The starting design is a nanobody that rests all three of its CDR loops against a patch of strands and loops on the murein hydrolase activator NlpD from Gammaproteobacteria.

Target, possibly a single domain of the protein: MKPASGSQVGWRWPARGPLISTFRPKDPLRKGVDIAGQKGDSVLAAANGTVIYAGSALRGYGKLLIVKHNEEYLSAYAHNHKLLVKEGSEVKAGQRIAELGSSGTDRNKLHFEIRRNGQPVDPLAYLPRNP

Starting nanobody: QVQLVESGGGLVQAGGSLKVSCAASGRSLRYAVMAWFRQAPGKEREFVSGIDFTGSTYYADSVKGRFTISRDNTKNTVSLQMDSLKPEDTAVYYCAARDGGLWDGTGPSSYEYWGQGTQVTVSS

Modelled complex:
Amino acid sequence: MKPASGSQVGWRWPARGPLISTFRPKDPLRKGVDIAGQKGDSVLAAANGTVIYAGSALRGYGKLLIVKHNEEYLSAYAHNHKLLVKEGSEVKAGQRIAELGSSGTDRNKLHFEIRRNGQPVDPLAYLPRNP
Amino acid sequence: QVQLVESGGGLVQAGGSLKVSCAASGRSLRYAVMAWFRQAPGKEREFVSGIDFTGSTYYADSVKGRFTISRDNTKNTVSLQMDSLKPEDTAVYYCAARDGGLWDGTGPSSYEYWGQGTQVTVSS
Repeated sequence: MKPASGSQVGWRWPARGPLISTFRPKDPLRKGVDIAGQKGDSVLAAANGTVIYAGSALRGYGKLLIVKHNEEYLSAYAHNHKLLVKEGSEVKAGQRIAELGSSGTDRNKLHFEIRRNGQPVDPLAYLPRNP
Repeated sequence: QVQLVESGGGLVQAGGSLKVSCAASGRSLRYAVMAWFRQAPGKEREFVSGIDFTGSTYYADSVKGRFTISRDNTKNTVSLQMDSLKPEDTAVYYCAARDGGLWDGTGPSSYEYWGQGTQVTVSS
């Protein structure tokens, strides 16, 4: 049995606000968590890493950042109003990387995914109990 | 519009190797999830292998260690190298694609674009 996934990655909440959707592995729209907010709210890197994607070419995500934390983990930050970092940037946990928005969706929210070896996993298993 | 065309199918003896390829036109595959499915006579179409834009690869248990998926974004292709072939690998192999390049591990209904298939036949 492997140790708890993400023990090498110091996960922090990427936004403040109520959870309005949670992980459901069989639902294609529920591959992470949604956190409600206002346009312009800070979106923070959940862990140290390198931005491997910054753009809007991935359908359904709007303005999107993907951060690679190590060979095992990446995280995705969707529906942003504005991206503050570029592909190739190194980011630190807690660093402001985007402004929350509603791009590619119908309300202001952050859609946040953690992926382990490419597979979406429940972010609530990794994020601290208290944001 | 995306069009997918498979090639490379054929007849091969058990234990042999074959490479099938899928060429896309109409748009870049750079950010797509690409997958191979197969359908043998009398059976449901089943997942074989997939690859997402990050380069992560995924395999059905029945083909792990024998098949290797790869993509070439400059040629807009995805390929499946099939080694140690068995008669039970005989099927029509289909290339499939879905926008939104992160893996979701879903069945065939999640894929928007499909090729016409290429026959792979493995003789005893």

Numbering runs sequentially along each chain, not by an antibody scheme. The binder's Tyr31 (CDR1) and Phe53 (CDR2) share a hydrophobic surface around the target's Tyr53 and Leu58, while its Tyr58 (CDR2) lies on the target's Gly118 and Gln119. From CDR3, Leu102 nestles among the target's Leu58, Tyr61, Ile66 and Arg115, the backbone of Trp103 hydrogen-bonds to that arginine, and Asp99 and Glu112 form salt bridges with the target's Arg59.

All structures and binding effects here are computed, not measured, and may be mistaken. Each variant makes swaps in the best binder so far, called the parent.

The model suggests that p.Ser56Tyr leaves affinity for the target higher than before. In CDR2, the small serine only grazes the target's Gly118. Tyrosine lays its ring against Leu74, Asn117 and Gly118 and hydrogen-bonds to the backbone of Glu71, apparently filling unused space. This variant becomes the parent.

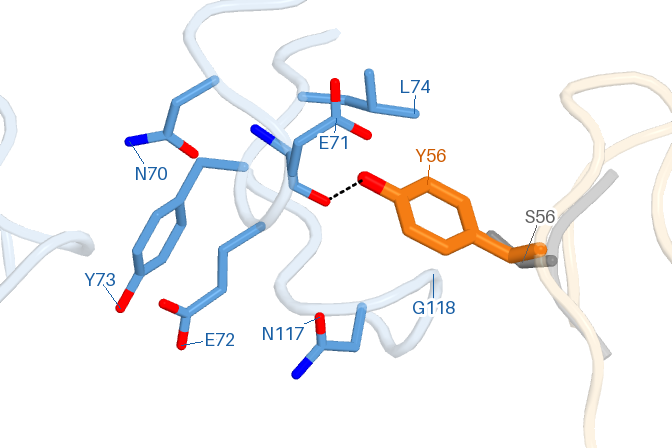
The p.Ser56Tyr swap near the target's Glu71, Leu74, Asn117 and Gly118, with the old side chain gray, the new one orange and target residues blue. Only one of the repeated predictions is pictured each time, with dashes for its possible hydrogen bonds; the discussion ignores those that don't recur across predictions.

Against the parent, p.Trp103Glu likely loses on binding, and by a wide margin. The parent's tryptophan hydrogen-bonds to the target's Gln119 and, through its backbone, to Arg115. With glutamate, the model cannot place the binder reliably. Since glutamate has the same backbone, the large ring probably matters, perhaps by shaping CDR3.

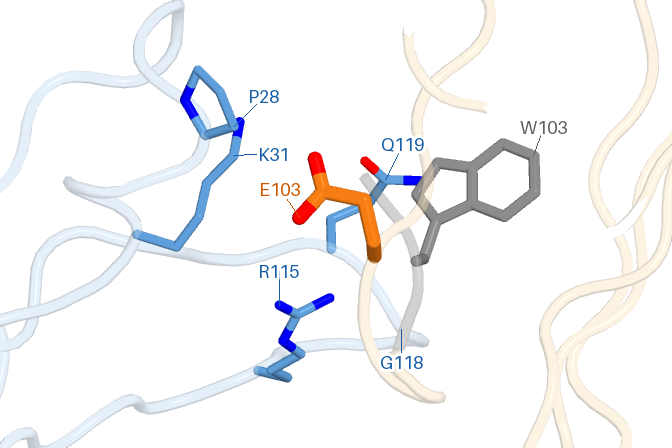
The p.Trp103Glu swap with the target's Arg115, Gly118 and Gln119.

For p.Tyr56Leu, the prediction is that binding worsens. Leucine cannot make the hydrogen bond to the target's Glu71 and only brushes Leu74 and Gly118, while the binder's Leu102 loses touch with the target's Tyr61. Hydrophobicity alone seems a poor substitute for tyrosine's reach and polar tip.

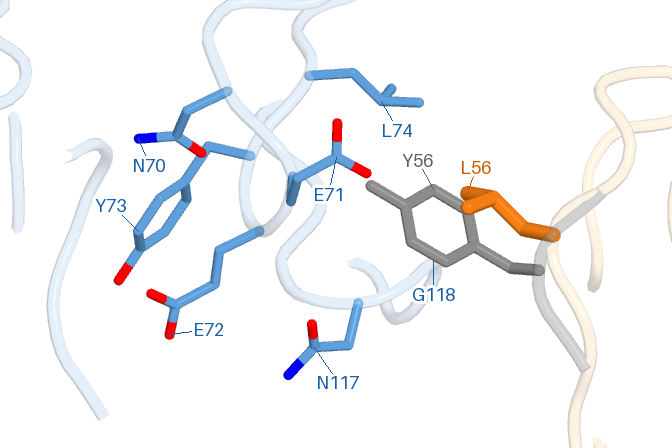
The p.Tyr56Leu swap with the target's Glu71, Leu74, Asn117 and Gly118.

For p.Phe53Met + p.Asp104Tyr, the model expects binding to fall. Methionine keeps the phenylalanine's contacts with the target's Tyr53 and Leu58 but misses Ile66. In CDR3, tyrosine trades the aspartate's salt bridge with the target's Lys31 for contact with Pro28 and a hydrogen bond to its backbone. Either swap could be responsible.

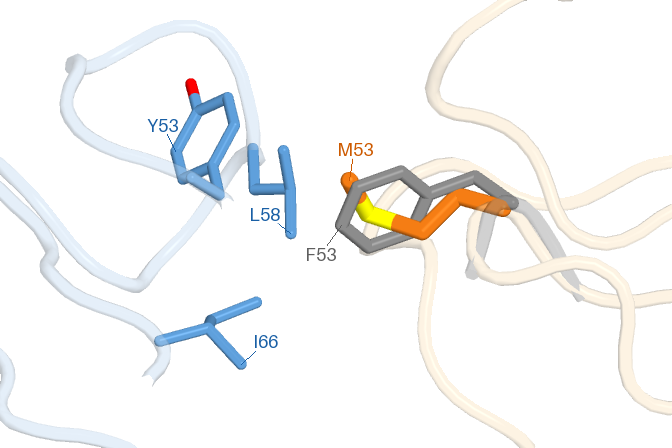
The p.Phe53Met swap with the target's Tyr53, Leu58 and Ile66.

Modelling suggests that p.Phe53His leaves affinity far lower than before. Phenylalanine covers the target's Tyr53, Leu58 and Ile66, whereas the histidine variant finds no dependable docking. A smaller, polar ring is probably ill suited to so oily a surface.

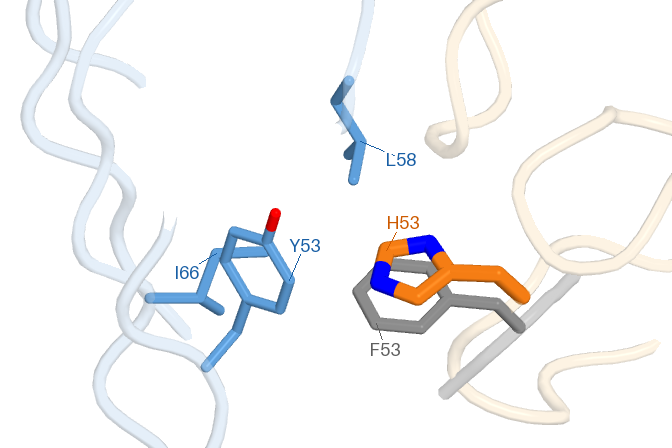
The p.Phe53His swap with the target's Tyr53, Leu58 and Ile66.

Compared with the parent, p.Gly101Tyr + p.Leu102Ile likely suffers a heavy loss in binding. Originally, the glycine skims the target's Leu58 and the leucine sits against Tyr61, Ile66 and Arg115. The variant has no trustworthy placement. A bulky ring could crowd the loop, or isoleucine's branch near the backbone could spoil the fit.

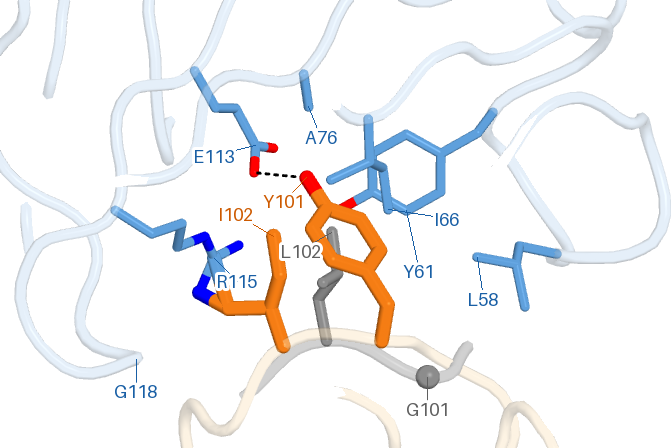
The p.Gly101Tyr + p.Leu102Ile swaps with the target's Leu58, Tyr61, Ile66 and Arg115.

With p.Tyr31Arg, predicted binding worsens. Arginine stays on the target's Tyr53 and gains a salt bridge with Glu87, but gives up the tyrosine's contacts with Ala57 and Leu58. Elsewhere, the binder's Tyr56 adds a hydrogen bond to the backbone of the target's Glu72, while the binder's Asp99 loses its bridge to Arg59 and Leu102 its contact with Tyr61. The new polar bonds apparently do not repay these losses.

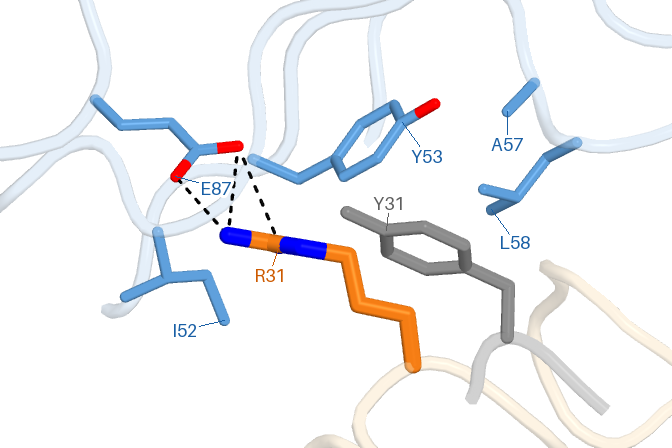
The p.Tyr31Arg swap with the target's Tyr53, Ala57, Leu58 and Glu87.

For p.Gly101Asn + p.Asp104Leu, the model expects binding to fall sharply. The swaps put a side chain where glycine passes the target's Leu58 and remove the charge that pairs with the target's Lys31. No convincing complex emerges, so the blame cannot be divided.

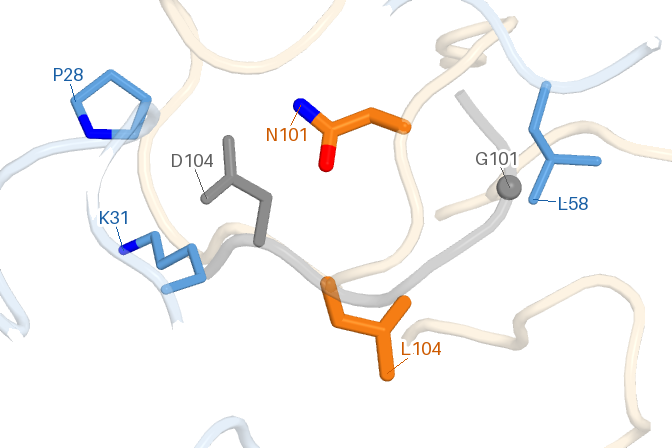
The p.Gly101Asn + p.Asp104Leu swaps, laid onto the parent's pose, with the target's Pro28, Lys31 and Leu58.

The calculations suggest that p.Leu102Ala leaves affinity much lower than before. The binder's position becomes uncertain. A lone methyl group presumably cannot fill the space leucine occupies between the target's Tyr61, Ile66 and Arg115.

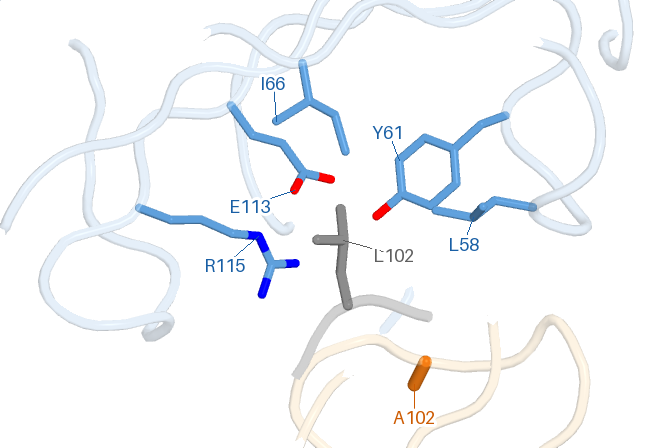
The p.Leu102Ala swap, laid onto the parent's pose, with the target's Leu58, Tyr61, Ile66 and Arg115.

Against the parent, p.Leu102Asn likely loses a great deal of binding. Again the model settles on no clear arrangement. Asparagine approaches leucine in size but brings a polar amide to the target's Tyr61 and Ile66, suggesting that the site needs nonpolar character as well as volume.

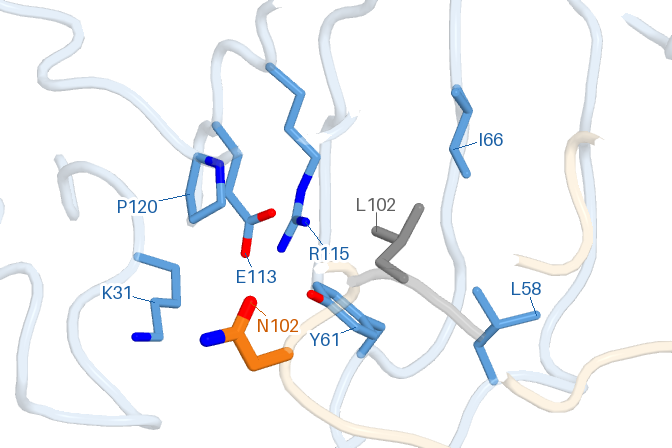
The p.Leu102Asn swap, overlaid on the parent's pose, with the target's Leu58, Tyr61, Ile66 and Arg115.

With p.Tyr58Phe, predicted binding improves. The ring lies on the target's Gly118 and Gln119 with or without its hydroxyl, and the binder's Leu102 regains contact with the target's Leu58. The hydroxyl had no hydrogen-bond partner on the target, so dropping it may ease burial of the ring. The swap is carried forward.

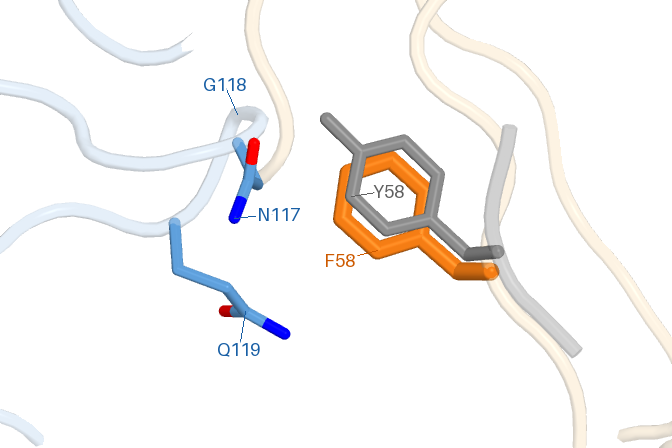
The p.Tyr58Phe swap with the target's Asn117, Gly118 and Gln119.

For p.Asp99Ser + p.Leu102Ile, the model expects binding to fall steeply. Serine abandons the target's Arg59, and isoleucine keeps Ile66 and Arg115 but loses Leu58 and Tyr61. The binder's Tyr31 and Phe53 also leave the target's Leu58, and Tyr31 leaves Ala57. New contacts from the binder's Arg30 to Glu87 and Thr54 to Ile52 do not compensate. The binder seems to peel away from the loop bearing Arg59, though neither swap is isolated.

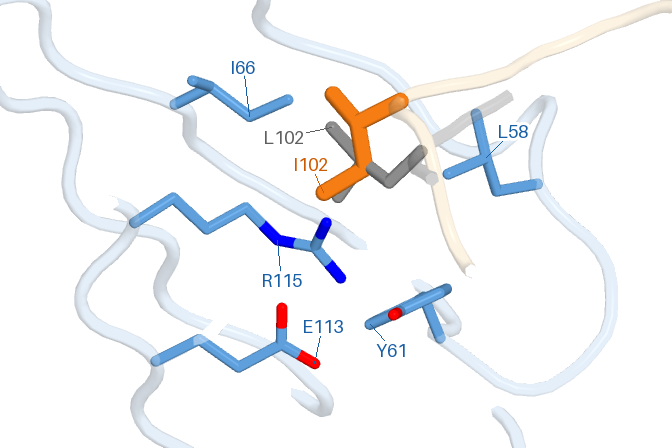
The p.Leu102Ile swap with the target's Leu58, Tyr61, Ile66 and Arg115.

The model suggests that p.Phe58Leu leaves affinity lower than before. Leucine makes only glancing contact with the target's Gln119, although the binder's Trp103 now leans on Gly118 and Gln119. A flat ring probably covers this stretch better than a branched chain does.

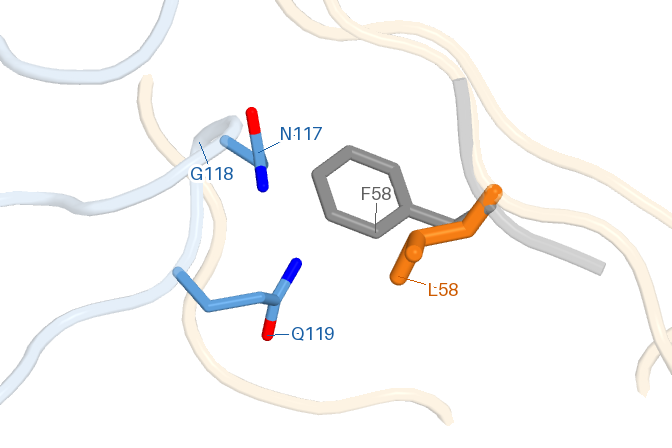
The p.Phe58Leu swap with the target's Asn117, Gly118 and Gln119.

Against the parent, p.Ala32Tyr + p.Ser110Tyr likely wins on binding. Position 32 in CDR1 has no lasting contact with the target before or after, and the new Tyr110 in CDR3 just reaches the target's Lys26. These contacts do little to explain the gain, and neither swap can claim it alone. Both enter the parent.

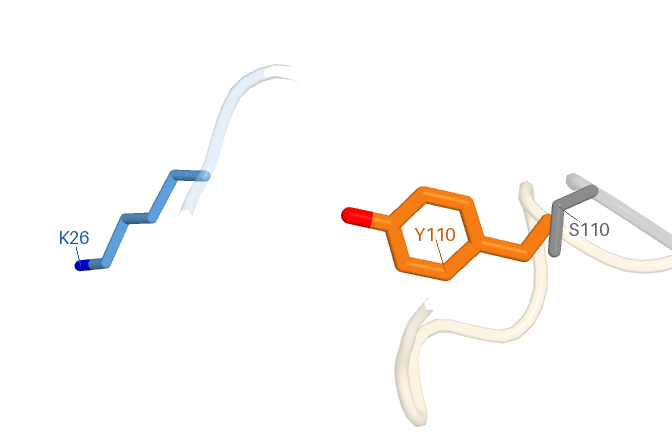
The p.Ser110Tyr swap with the target's Lys26.

With p.Asp104Glu + p.Glu112Gln, predicted binding worsens. In this parent, Asp104 rests against the target's Lys31 and hydrogen-bonds to it through the binder's backbone; glutamate replaces these contacts with a salt bridge. Neutral Gln112 loses the bridge to the target's Arg59. The longer acid, the missing charge or both may be at fault.

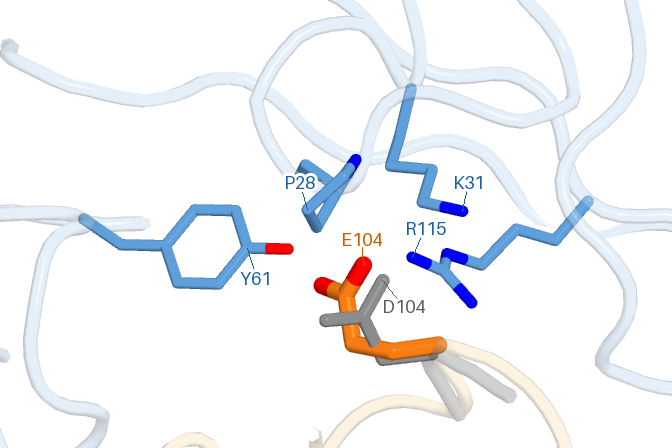
The p.Asp104Glu swap with the target's Pro28, Lys31, Tyr61 and Arg115.

For p.Tyr111Phe, the model expects binding to hold. Neither ring at this CDR3 position engages the target consistently, so the hydroxyl appears to matter little. The parent is unchanged.

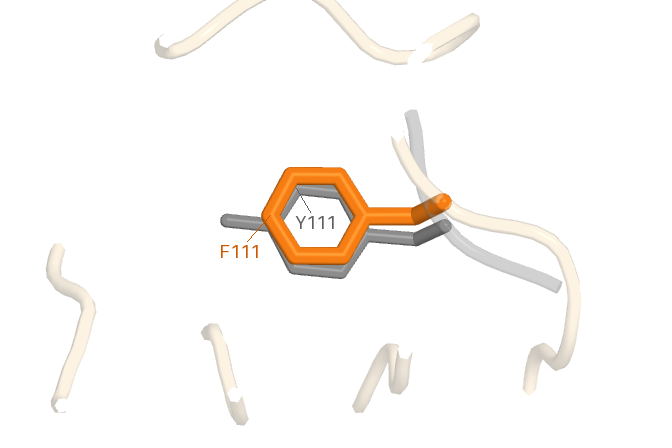
The p.Tyr111Phe swap, with no target residue near enough to be drawn.

Modelling suggests that p.Arg98Asp + p.Tyr111Phe leaves affinity higher than before. The binder's Arg98 had no stable partner on the target, whereas aspartate forms a salt bridge with the target's Arg59, displacing the binder's Glu112. Neighbouring Asp99 gains a backbone-to-backbone hydrogen bond with that arginine, and Phe111 remains out of contact. Since p.Tyr111Phe alone made little difference, the charge reversal probably earns the gain, turning possible repulsion into attraction. Both swaps are kept.

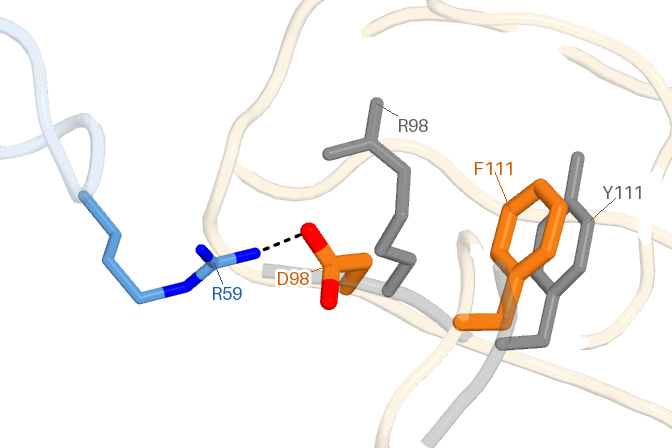
The p.Arg98Asp + p.Tyr111Phe swaps with the target's Arg59.

Against this parent, p.Asp99Met likely ties on binding. Methionine loses the salt bridge but still lies along the target's Arg59 and keeps the backbone hydrogen bond, while the binder's Glu112 resumes its bridge. With other acids nearby, the charge at 99 seems dispensable. The parent stays.

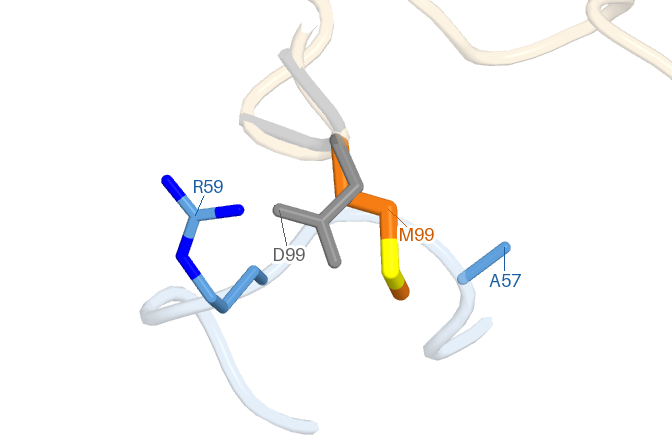
The p.Asp99Met swap with the target's Ala57 and Arg59.

The best design overall carries p.Ala32Tyr + p.Ser56Tyr + p.Tyr58Phe + p.Arg98Asp + p.Ser110Tyr + p.Tyr111Phe. It is predicted to bind far better than the starting design, with a confidently modelled interface.

Final nanobody: QVQLVESGGGLVQAGGSLKVSCAASGRSLRYYVMAWFRQAPGKEREFVSGIDFTGYTFYADSVKGRFTISRDNTKNTVSLQMDSLKPEDTAVYYCAADDGGLWDGTGPSYFEYWGQGTQVTVSS

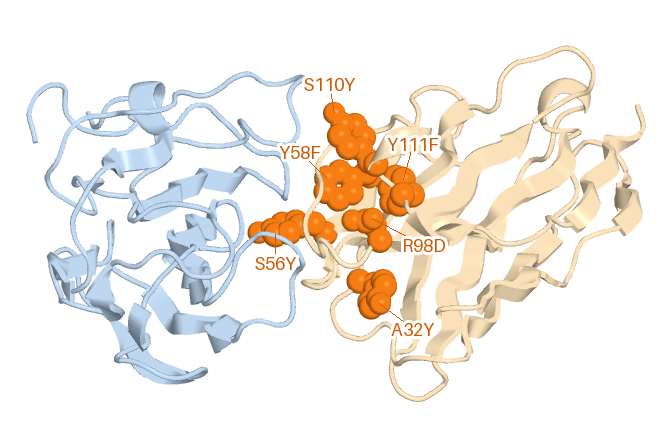
The whole final complex, with the target pale blue, the binder pale orange and side chains that differ from the start as orange spheres.

The predictions favor a binder that covers the target's hydrophobic patch, from Tyr53 and Leu58 to Tyr61 and Ile66, with Tyr31, Phe53 and Leu102. Beside it, they favor tryptophan at 103, tyrosine at 56 to reach the backbone of the target's Glu71, and phenylalanine at 58 over the target's Gly118 and Gln119.

Around that core, the target's basic residues call for acids: the binder's Asp98 for Arg59, with aspartate or methionine alongside at 99, and Asp104, which in the final model touches Lys31 and bridges to Arg115. The tyrosines at 32 and 110 are favored as a pair, the latter ending up against the target's Pro28 and hydrogen-bonded to the backbone of Lys26.

The predictions argue against small or polar side chains at 102, histidine at 53, charges in place of the rings at 31 and 103, and leucine at 56 or 58. Replacing Gly101 or Asp104, or putting isoleucine at 102, also looks risky, though those swaps were seen only in combinations.